# Nanobody substitutions against methionine--tRNA ligase

The target was methionine--tRNA ligase: MATIDDFHKIEMKVGTIISTEEIEGSDKLLKLKVDFGEESPRQVLSGIKNKVSTEALVGKQFPFVTNLEPRKMMGLESQAMILGAGDGEVFALFNPTNEVPSGTKLK

Starting nanobody, numbered sequentially along the chain: EVQLVESGGGLVQAGGSLRLFCAASGFSVSNSHTAWLRQAPGKRREWVAYISSYGGTLYADSVRDRFTISRDNAKNTVSLQMNSLKPEDTAIYFCAARENRRGRGLSPSERTLHWGQGTQVTVSS

A model of the two together, with the target as the first chain:
């Protein structure tokens, strides 16, 4: 059973997706540029290309895990992880009920 | 009716400057995330610059320190000042915007991502 201390080890923040880009050689990965209120956008790779449209992503806010070690995939670096809900045929992303500043923490 | 219209494109020599405008009607840029993107012949559309609804600005590495995005709430426009232009900056430039409700309570609305038609920028060597 997880404790509240375990929960506090994960940092989650609201990010605003600036743009999406297809990755050459991948049918599933999208490259996202995400505003977290930092001096530079983060690059995020996510296997959601065939699960959501660009219109569902760009200019909208989503929760991300922001304190994982960066990962390399397809020679590119991923600097956060978008939260999604899915079990095979069902997939959904999450939006805040209100717009908040980019980088606002989830608690 | 909601529209975004780009203007200010043209032909310019390398090292020159241009200012692009993105005029919005039917929604407010003051409550929008707005981006400039560009597409060169034979290449994918790429992000160039961004201004958040909170006023923060971000730039692609290739244009940082040369391009400046700004917003004029009174004219309901977003502009892109492009200095020190290079032949590699030649592209069709698009603006895109999505309206967001900052601190206005609960709303079930989903906003459409709006695109302009594009404006051509050509930088000769």
């Amino acid at each position: 059973m997880a404790t509240i201390d375990d929960f506090h080890k994960i940092e989650m923040k609201v990010g605003t997706i600036i743009s999406t880009e297809e990755i050459e050689g991948s049918d599933k990965l999208l490259k996202l540029k995400v505003d977290f209120g930092e001096e530079s956008p983060r690059q995020v790779l996510s296997g959601i290309k065939n699960k959501v449209s660009t219109e569902a992503l760009v200019g909208k806010q989503f929760p991300f895990v922001t304190n994982l070690e960066p990962r390399k995939m397809m020679g590119l670096e991923s600097q956060a992880m978008i939260l999604g809900a899915g079990d095979g045929e069902v997939f959904a992303l999450f939006n805040p009920t209100n717009e908040v500043p980019s980088g606002t923490k989830l608690k | 009716e909601v529209q975004l219209v780009e203007s200010g494109g043209g032909l310019v020599q390398a090292g020159g400057s241009l200012r692009l405008f993105c005029a919005a009607s039917g929604f407010s840029v003051s409550n929008s995330h707005t981006a400039w993107l560009r597409q060169a012949p034979g290449k994918r559309r790429e992000w160039v610059a961004y201004i958040s609804s909170y006023g923060g600005t971000l730039y692609a590495d290739s244009v940082r320190d040369r391009f400046t995005i700004s917003r004029d709430n009174a004219k309901n426009t977003v502009s892109l000042q492009m200095n020190s232009l290079k032949p590699e900056d030649t592209a069709i430039y698009f603006c895109a915007a999505r309206e967001n409700r900052r601190g206005r309570g609960l709303s079930p609305s989903e906003r459409t991502l709006h695109w302009g038609q594009g404006t051509q920028v050509t930088v000769s060597s």

All structures and outcomes here were predicted by a structural model and were not verified by measurement.

## Step 1: p.Tyr54Phe and p.Leu58Tyr

Both substitutions were in the binder's CDR2, where Tyr54 rested against target Val100 and Pro101, and Leu58 against target Asp35, Ser40 and Pro41. So, the double variant versus the parent sequence: the variant was predicted to bind more weakly, and it was dropped.

The model could not place it reliably on the target, leaving no contacts to interpret. Neither substitution could be blamed from this step alone.

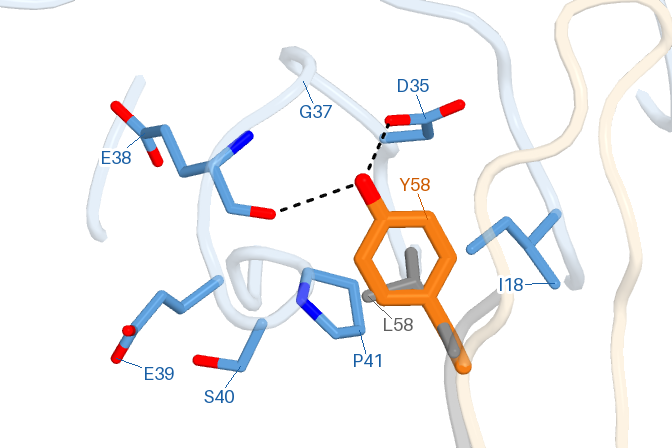
Binder p.Leu58Tyr, with the old side chain in gray, the new one in orange, and target residues including Asp35, Ser40 and Pro41 in blue. Here and below, any dashes link polar atoms that lie close in one sampled model; only those that persist from model to model count as bonds in the text.

## Step 2: p.Tyr54Leu

This substitution replaced the CDR2 ring lying on target loop residues Val100 and Pro101 with a smaller aliphatic group. After p.Tyr54Leu, the predicted affinity for the target was higher, and the variant became the parent sequence.

Leu54 touched only target Pro101, but hydrogen bonds appeared from binder Ser53 to target Glu99 and from the binder's Gly103 backbone to target Asn98. Removing the phenol may have let the binder's loops settle more comfortably.

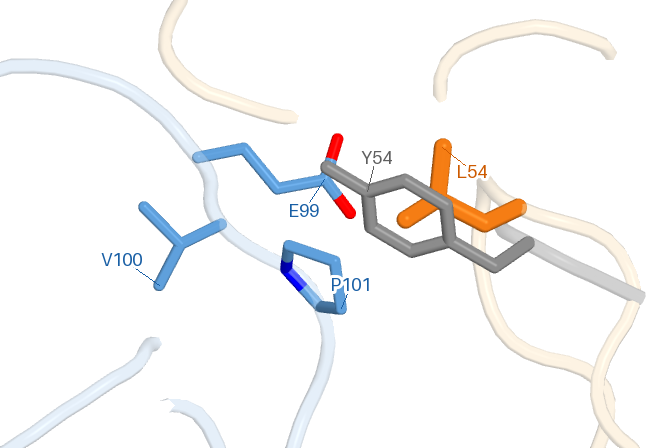
Binder p.Tyr54Leu beside target Glu99, Val100 and Pro101.

## Step 3: p.Ser52Asn and p.Leu54Trp

In CDR2, Ser52 only grazed target Asp35, while Leu54 leaned on target Pro101. A note on this pair: predicted binding went up, and both were carried forward.

Asn52 formed a hydrogen bond with target Asp35, and Trp54 spread across target Glu99, Val100 and Pro101. The amide probably reached farther than serine could, while the indole covered more of the loop. Either or both could have supplied the gain.

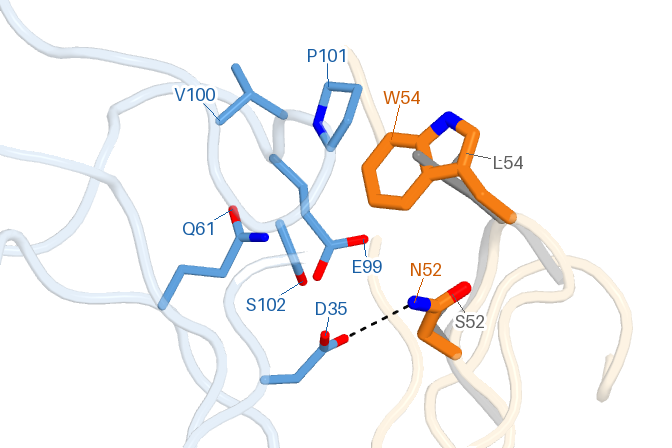
Binder p.Ser52Asn and p.Leu54Trp with target residues including Asp35, Glu99, Val100 and Pro101.

## Step 4: p.His33Tyr

His33, in CDR1, touched target Thr16 and hydrogen-bonded to target Glu99. Following p.His33Tyr, the binder was expected to bind more tightly, so the substitution was kept.

Tyr33 traded those contacts for a hydrogen bond to the backbone of target Ile18 and packing against target Ile18, Val58 and Gly59. Binder Tyr50 also picked up target Thr16. Tyrosine likely suited this patch because it could cover nonpolar side chains and reach a polar backbone group at once.

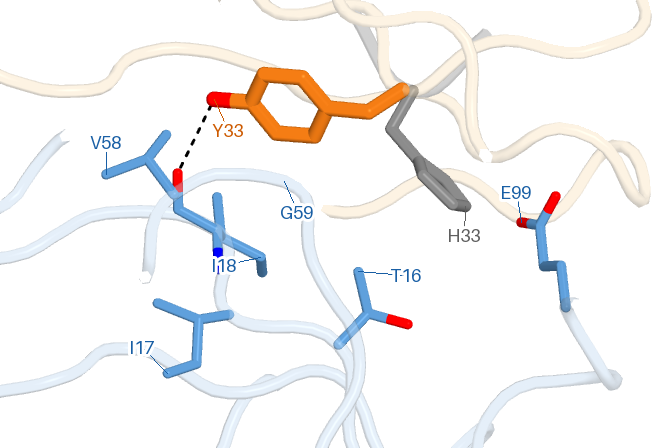
Binder p.His33Tyr with target residues including Thr16, Ile18, Val58 and Gly59.

## Step 5: p.Trp54Phe and p.Thr112Arg

In the current parent sequence, CDR2 Trp54 lay on target Val100 and Pro101 and hydrogen-bonded to that valine's backbone. Thr112, in CDR3, just brushed target Glu55. Modeling suggested that, upon these substitutions, the binder gained affinity, and both were retained.

Phe54 lacked the hydrogen bond but covered target Glu99, Val100 and Pro101, while Arg112 still hardly reached target Glu55. A close approach of positive charges, binder Arg98 and target Lys60, also disappeared. Better ring fit or electrostatics could have helped, but the contacts did not single out a cause.

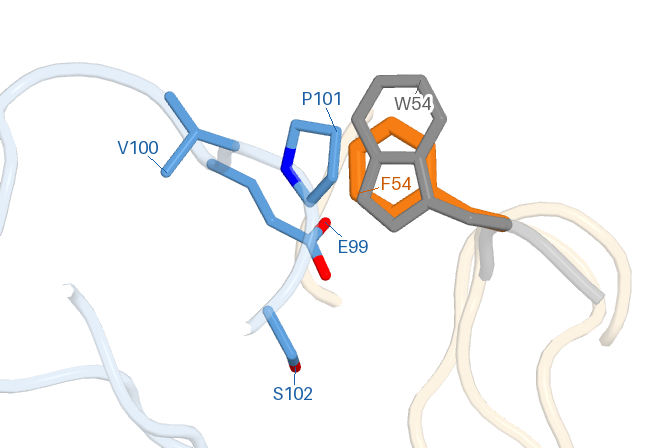
Binder p.Trp54Phe beside target Glu99, Val100, Pro101 and Ser102.

## Step 6: p.Leu58Tyr

CDR2 Leu58, which sat against target Asp35, Ser40 and Pro41, was now changed alone. With p.Leu58Tyr, the binder's modeled hold on the target loosened, and leucine stayed.

Tyr58 kept those contacts and added hydrogen bonds to target Asp35 and the backbone of target Glu38. However, the binder's framework Trp47 lost contact with target Pro41. The larger ring may have disturbed neighboring packing by more than its hydrogen bonds repaid, which could also have contributed in step 1.

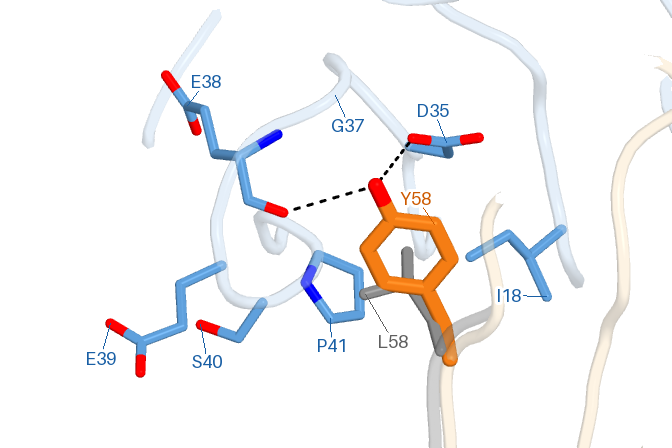
Binder p.Leu58Tyr with target residues including Asp35, Glu38, Ser40 and Pro41.

## Step 7: p.Tyr33Met and p.Phe54Val

Binder Tyr33 bonded to the target's Ile18 backbone and covered Ile18, Val58 and Gly59, while binder Phe54 covered target Glu99 through Pro101. So, this variant versus the parent sequence: it was predicted to bind far more weakly, and neither substitution was kept.

Met33 retained only target Gly59, Val54 made no consistent contact, and binder Tyr50 lost target Thr16. Losing aromatic surface at both sites was a plausible cause, although their shares could not be separated.

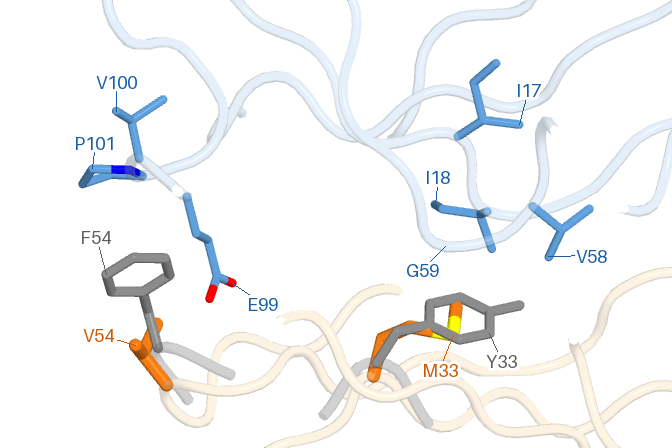
Binder p.Tyr33Met and p.Phe54Val with target residues including Ile18, Gly59, Val100 and Pro101.

## Step 8: p.Tyr50His and p.Phe54Leu

In CDR2, Tyr50 lay across target Thr16, Ile18 and Asp35 and hydrogen-bonded to that aspartate, while Phe54 rested on target Glu99 through Pro101. After these substitutions, the computed affinity was much lower, and the parent sequence stood.

No dependable binding geometry emerged. Leucine had been acceptable at position 54 in step 2, which cast suspicion on His50, but that had been a different background and a comparison with tyrosine.

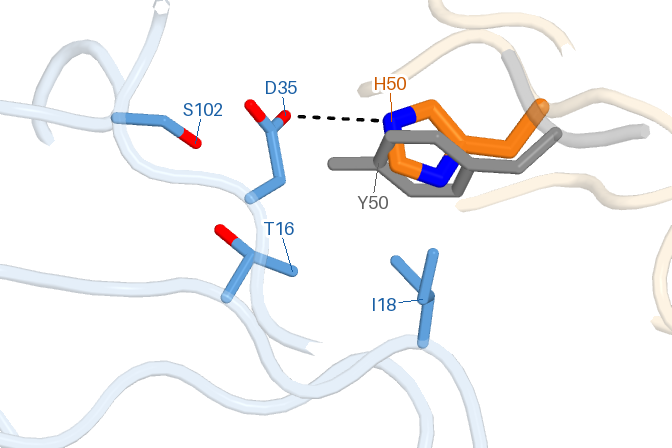
Binder p.Tyr50His beside target Thr16, Ile18, Asp35 and Ser102.

## Step 9: p.Tyr50Leu

Only binder Tyr50, the ring on target strand residues Thr16, Ile18 and Asp35, changed here. A note on p.Tyr50Leu: predicted binding went down sharply, so tyrosine was retained.

The model again found no convincing placement. Leucine offered neither a flat ring nor a hydroxyl for target Asp35, suggesting that hydrophobicity alone was insufficient here.

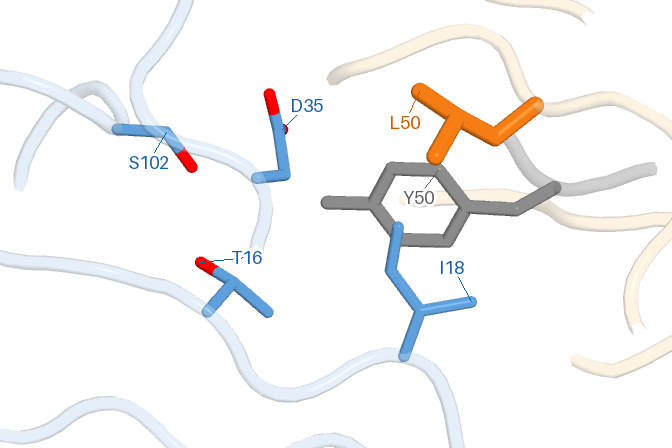
Binder p.Tyr50Leu beside target Thr16, Ile18, Asp35 and Ser102.

## Step 10: p.Ser53Arg

Ser53, in CDR2, made a hydrogen bond to target Glu99. Following p.Ser53Arg, the binder was expected to bind less tightly, and the substitution was discarded.

Despite their opposite charges, Arg53 merely lay against target Glu99 without forming a salt bridge. Binder Arg98 also lost its salt bridge to target Glu55 and sat near the charge of target Lys60. The long side chain may have nudged the binder out of position.

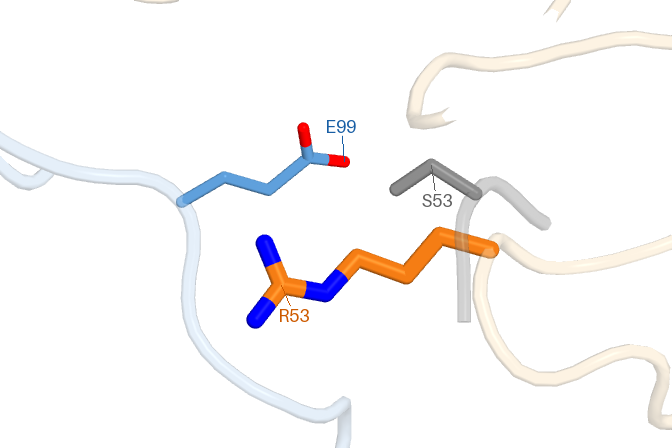
Binder p.Ser53Arg beside target Glu99.

## Step 11: p.Leu113Glu

Leu113, in CDR3, touched target Val58, and its backbone hydrogen-bonded to the target's helical Glu55. Modeling suggested that, upon p.Leu113Glu, the binder lost a great deal of affinity, so leucine remained.

The complex was too uncertain to read contacts from. Glutamate probably removed useful nonpolar packing while bringing a negative charge toward target Glu55.

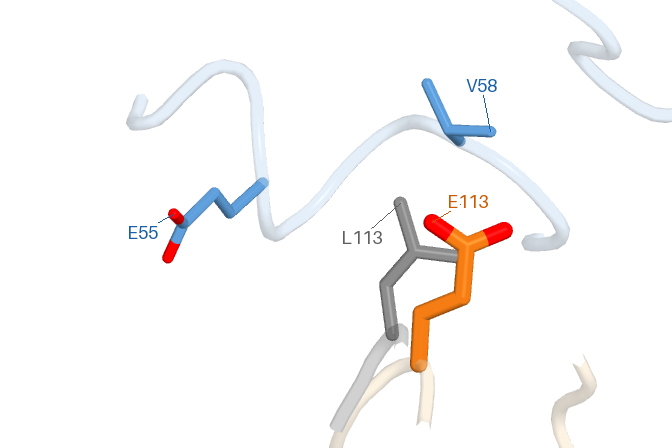
Binder p.Leu113Glu beside target Glu55 and Val58.

## Step 12: p.Tyr33Phe

This substitution removed just the hydroxyl from CDR1 Tyr33, the residue hydrogen-bonded to the target's Ile18 backbone. With p.Tyr33Phe, the predicted hold on the target loosened, and the parent sequence was unchanged.

Phe33 still covered target Ile18, Val58 and Gly59, but the hydrogen bond was gone. Binder Tyr50, Asn52 and Arg98 respectively lost their packing on target Thr16, hydrogen bond to target Asp35 and salt bridge to target Glu55. The hydroxyl therefore seemed to help align the wider interface.

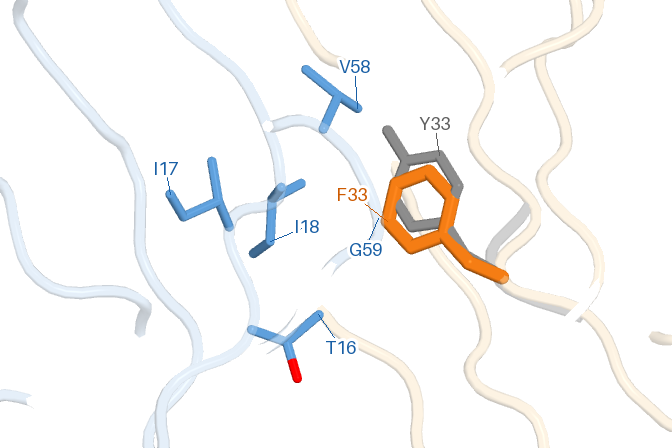
Binder p.Tyr33Phe with target residues including Ile18, Val58 and Gly59.

## Step 13: p.Ser53Gly

Here CDR2 Ser53, the hydrogen-bond partner of target Glu99, had its side chain removed. So, the p.Ser53Gly variant versus the parent sequence: they were predicted to bind about equally, and serine stayed.

Gly53 scarcely contacted target Glu99, implying that the hydrogen bond contributed little overall and that bulk was the likelier problem in step 10. Binder Arg98 again approached the charge of target Lys60, apparently without much cost.

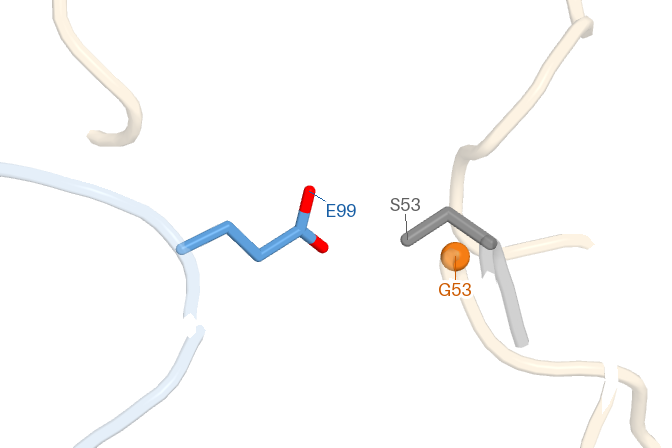
Binder p.Ser53Gly beside target Glu99.

## Step 14: p.Tyr33Leu

A branched aliphatic group replaced the CDR1 ring that spanned target Ile18, Val58 and Gly59. After p.Tyr33Leu, the predicted affinity was far lower, and the variant was set aside.

Leu33 reached only target Gly59 and made no hydrogen bond, and binder Tyr50 lost target Thr16. Given the milder loss with phenylalanine, the ring appeared to matter in addition to the hydroxyl.

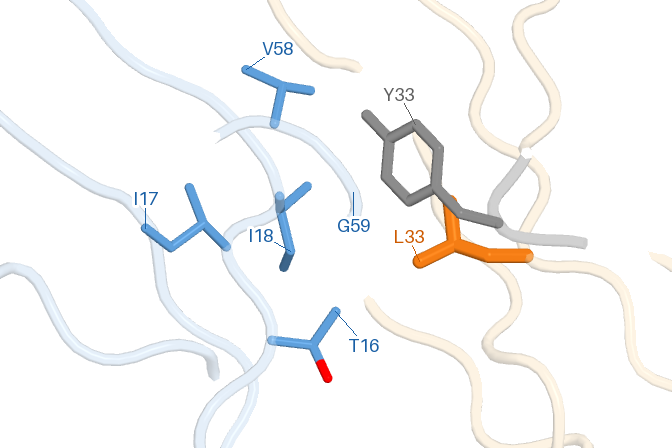
Binder p.Tyr33Leu with target residues including Thr16, Ile18, Val58 and Gly59.

## Step 15: p.Arg98Lys

CDR3 Arg98 hydrogen-bonded to the backbones of target Glu55 and Val58, formed a salt bridge with that glutamate, and rested against target Lys60. A note on p.Arg98Lys: computed binding went down, so arginine was kept.

Lys98 preserved the backbone bonds and packing but lost the salt bridge, and its charge lay near target Lys60. Arginine's broad guanidinium group was probably better able to engage backbone and carboxylate together.

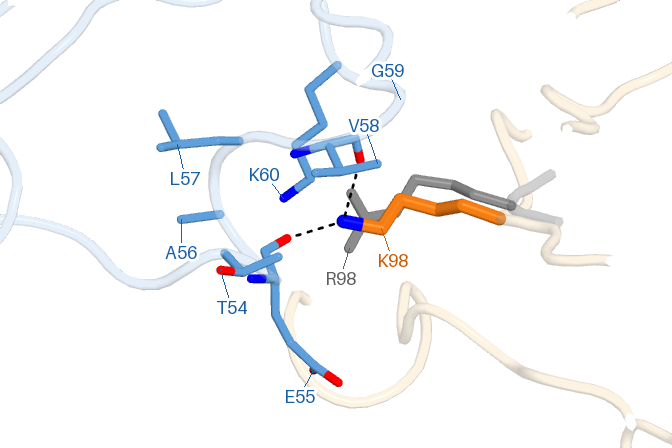
Binder p.Arg98Lys with target residues including Glu55, Val58 and Lys60.

## Step 16: p.Ser53Arg and p.Leu113Arg

CDR2 Ser53 bonded to target Glu99, while CDR3 Leu113 touched target Val58 and bonded through its backbone to target Glu55. Following both substitutions, the binder was expected to bind far less tightly, and neither was adopted.

No reliable arrangement was available to explain this. The loss exceeded that from p.Ser53Arg alone, suggesting an added penalty from Arg113. Together with step 11, this pointed to a poor fit for either charge at position 113.

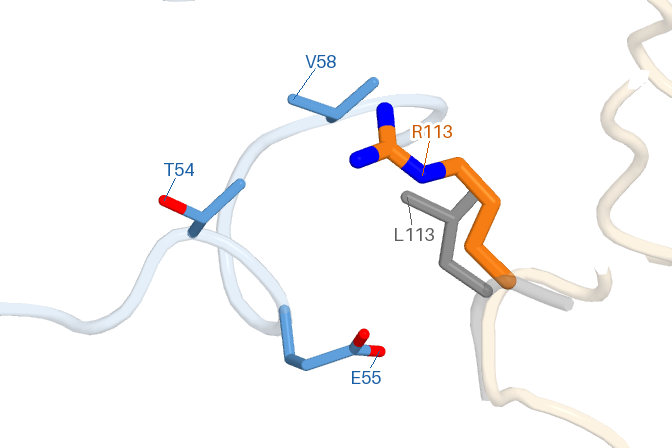
Binder p.Leu113Arg beside target Thr54, Glu55 and Val58.

## The resulting design and the target's preferences

The best design came from step 5 and was predicted to bind far better than the start, with a confidently modeled interface. Relative to the start, it carried p.His33Tyr, p.Ser52Asn, p.Tyr54Phe and p.Thr112Arg.

Final sequence: EVQLVESGGGLVQAGGSLRLFCAASGFSVSNSYTAWLRQAPGKRREWVAYINSFGGTLYADSVRDRFTISRDNAKNTVSLQMNSLKPEDTAIYFCAARENRRGRGLSPSERRLHWGQGTQVTVSS

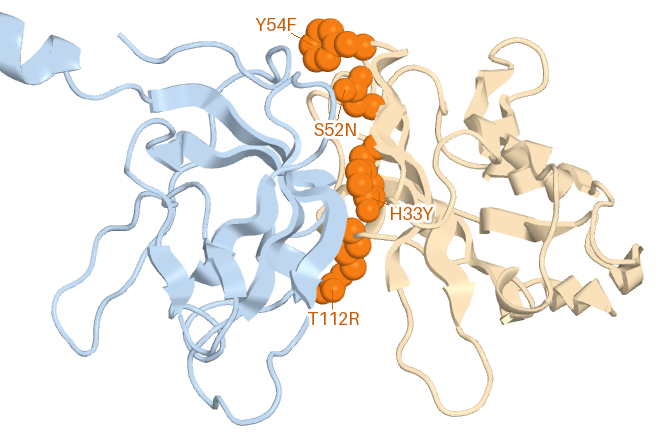
The whole final complex, with the target in pale blue, the binder in pale orange, and side chains differing from the start as orange spheres.

The predictions favored tyrosines at binder positions 33 and 50, with both rings against target Ile18 and hydrogen bonds to its backbone and to target Asp35, respectively. In CDR3, they favored arginine at 98 and nonpolar leucine at 113, facing target Glu55 and Val58. In CDR2, they preferred leucine over tyrosine at 58 and a small residue at 53. The best design also placed Phe54 on the target's Glu99 to Pro101 loop and Asn52 at target Asp35, although neither was tested in isolation, and nor was binder Arg112.

The predictions argued against aliphatic replacements at binder positions 33 and 50, removing the hydroxyl at 33, arginine at 53, lysine at 98, and charge at 113. As tyrosine at 58 showed, extra hydrogen bonds did not by themselves make for tighter predicted binding.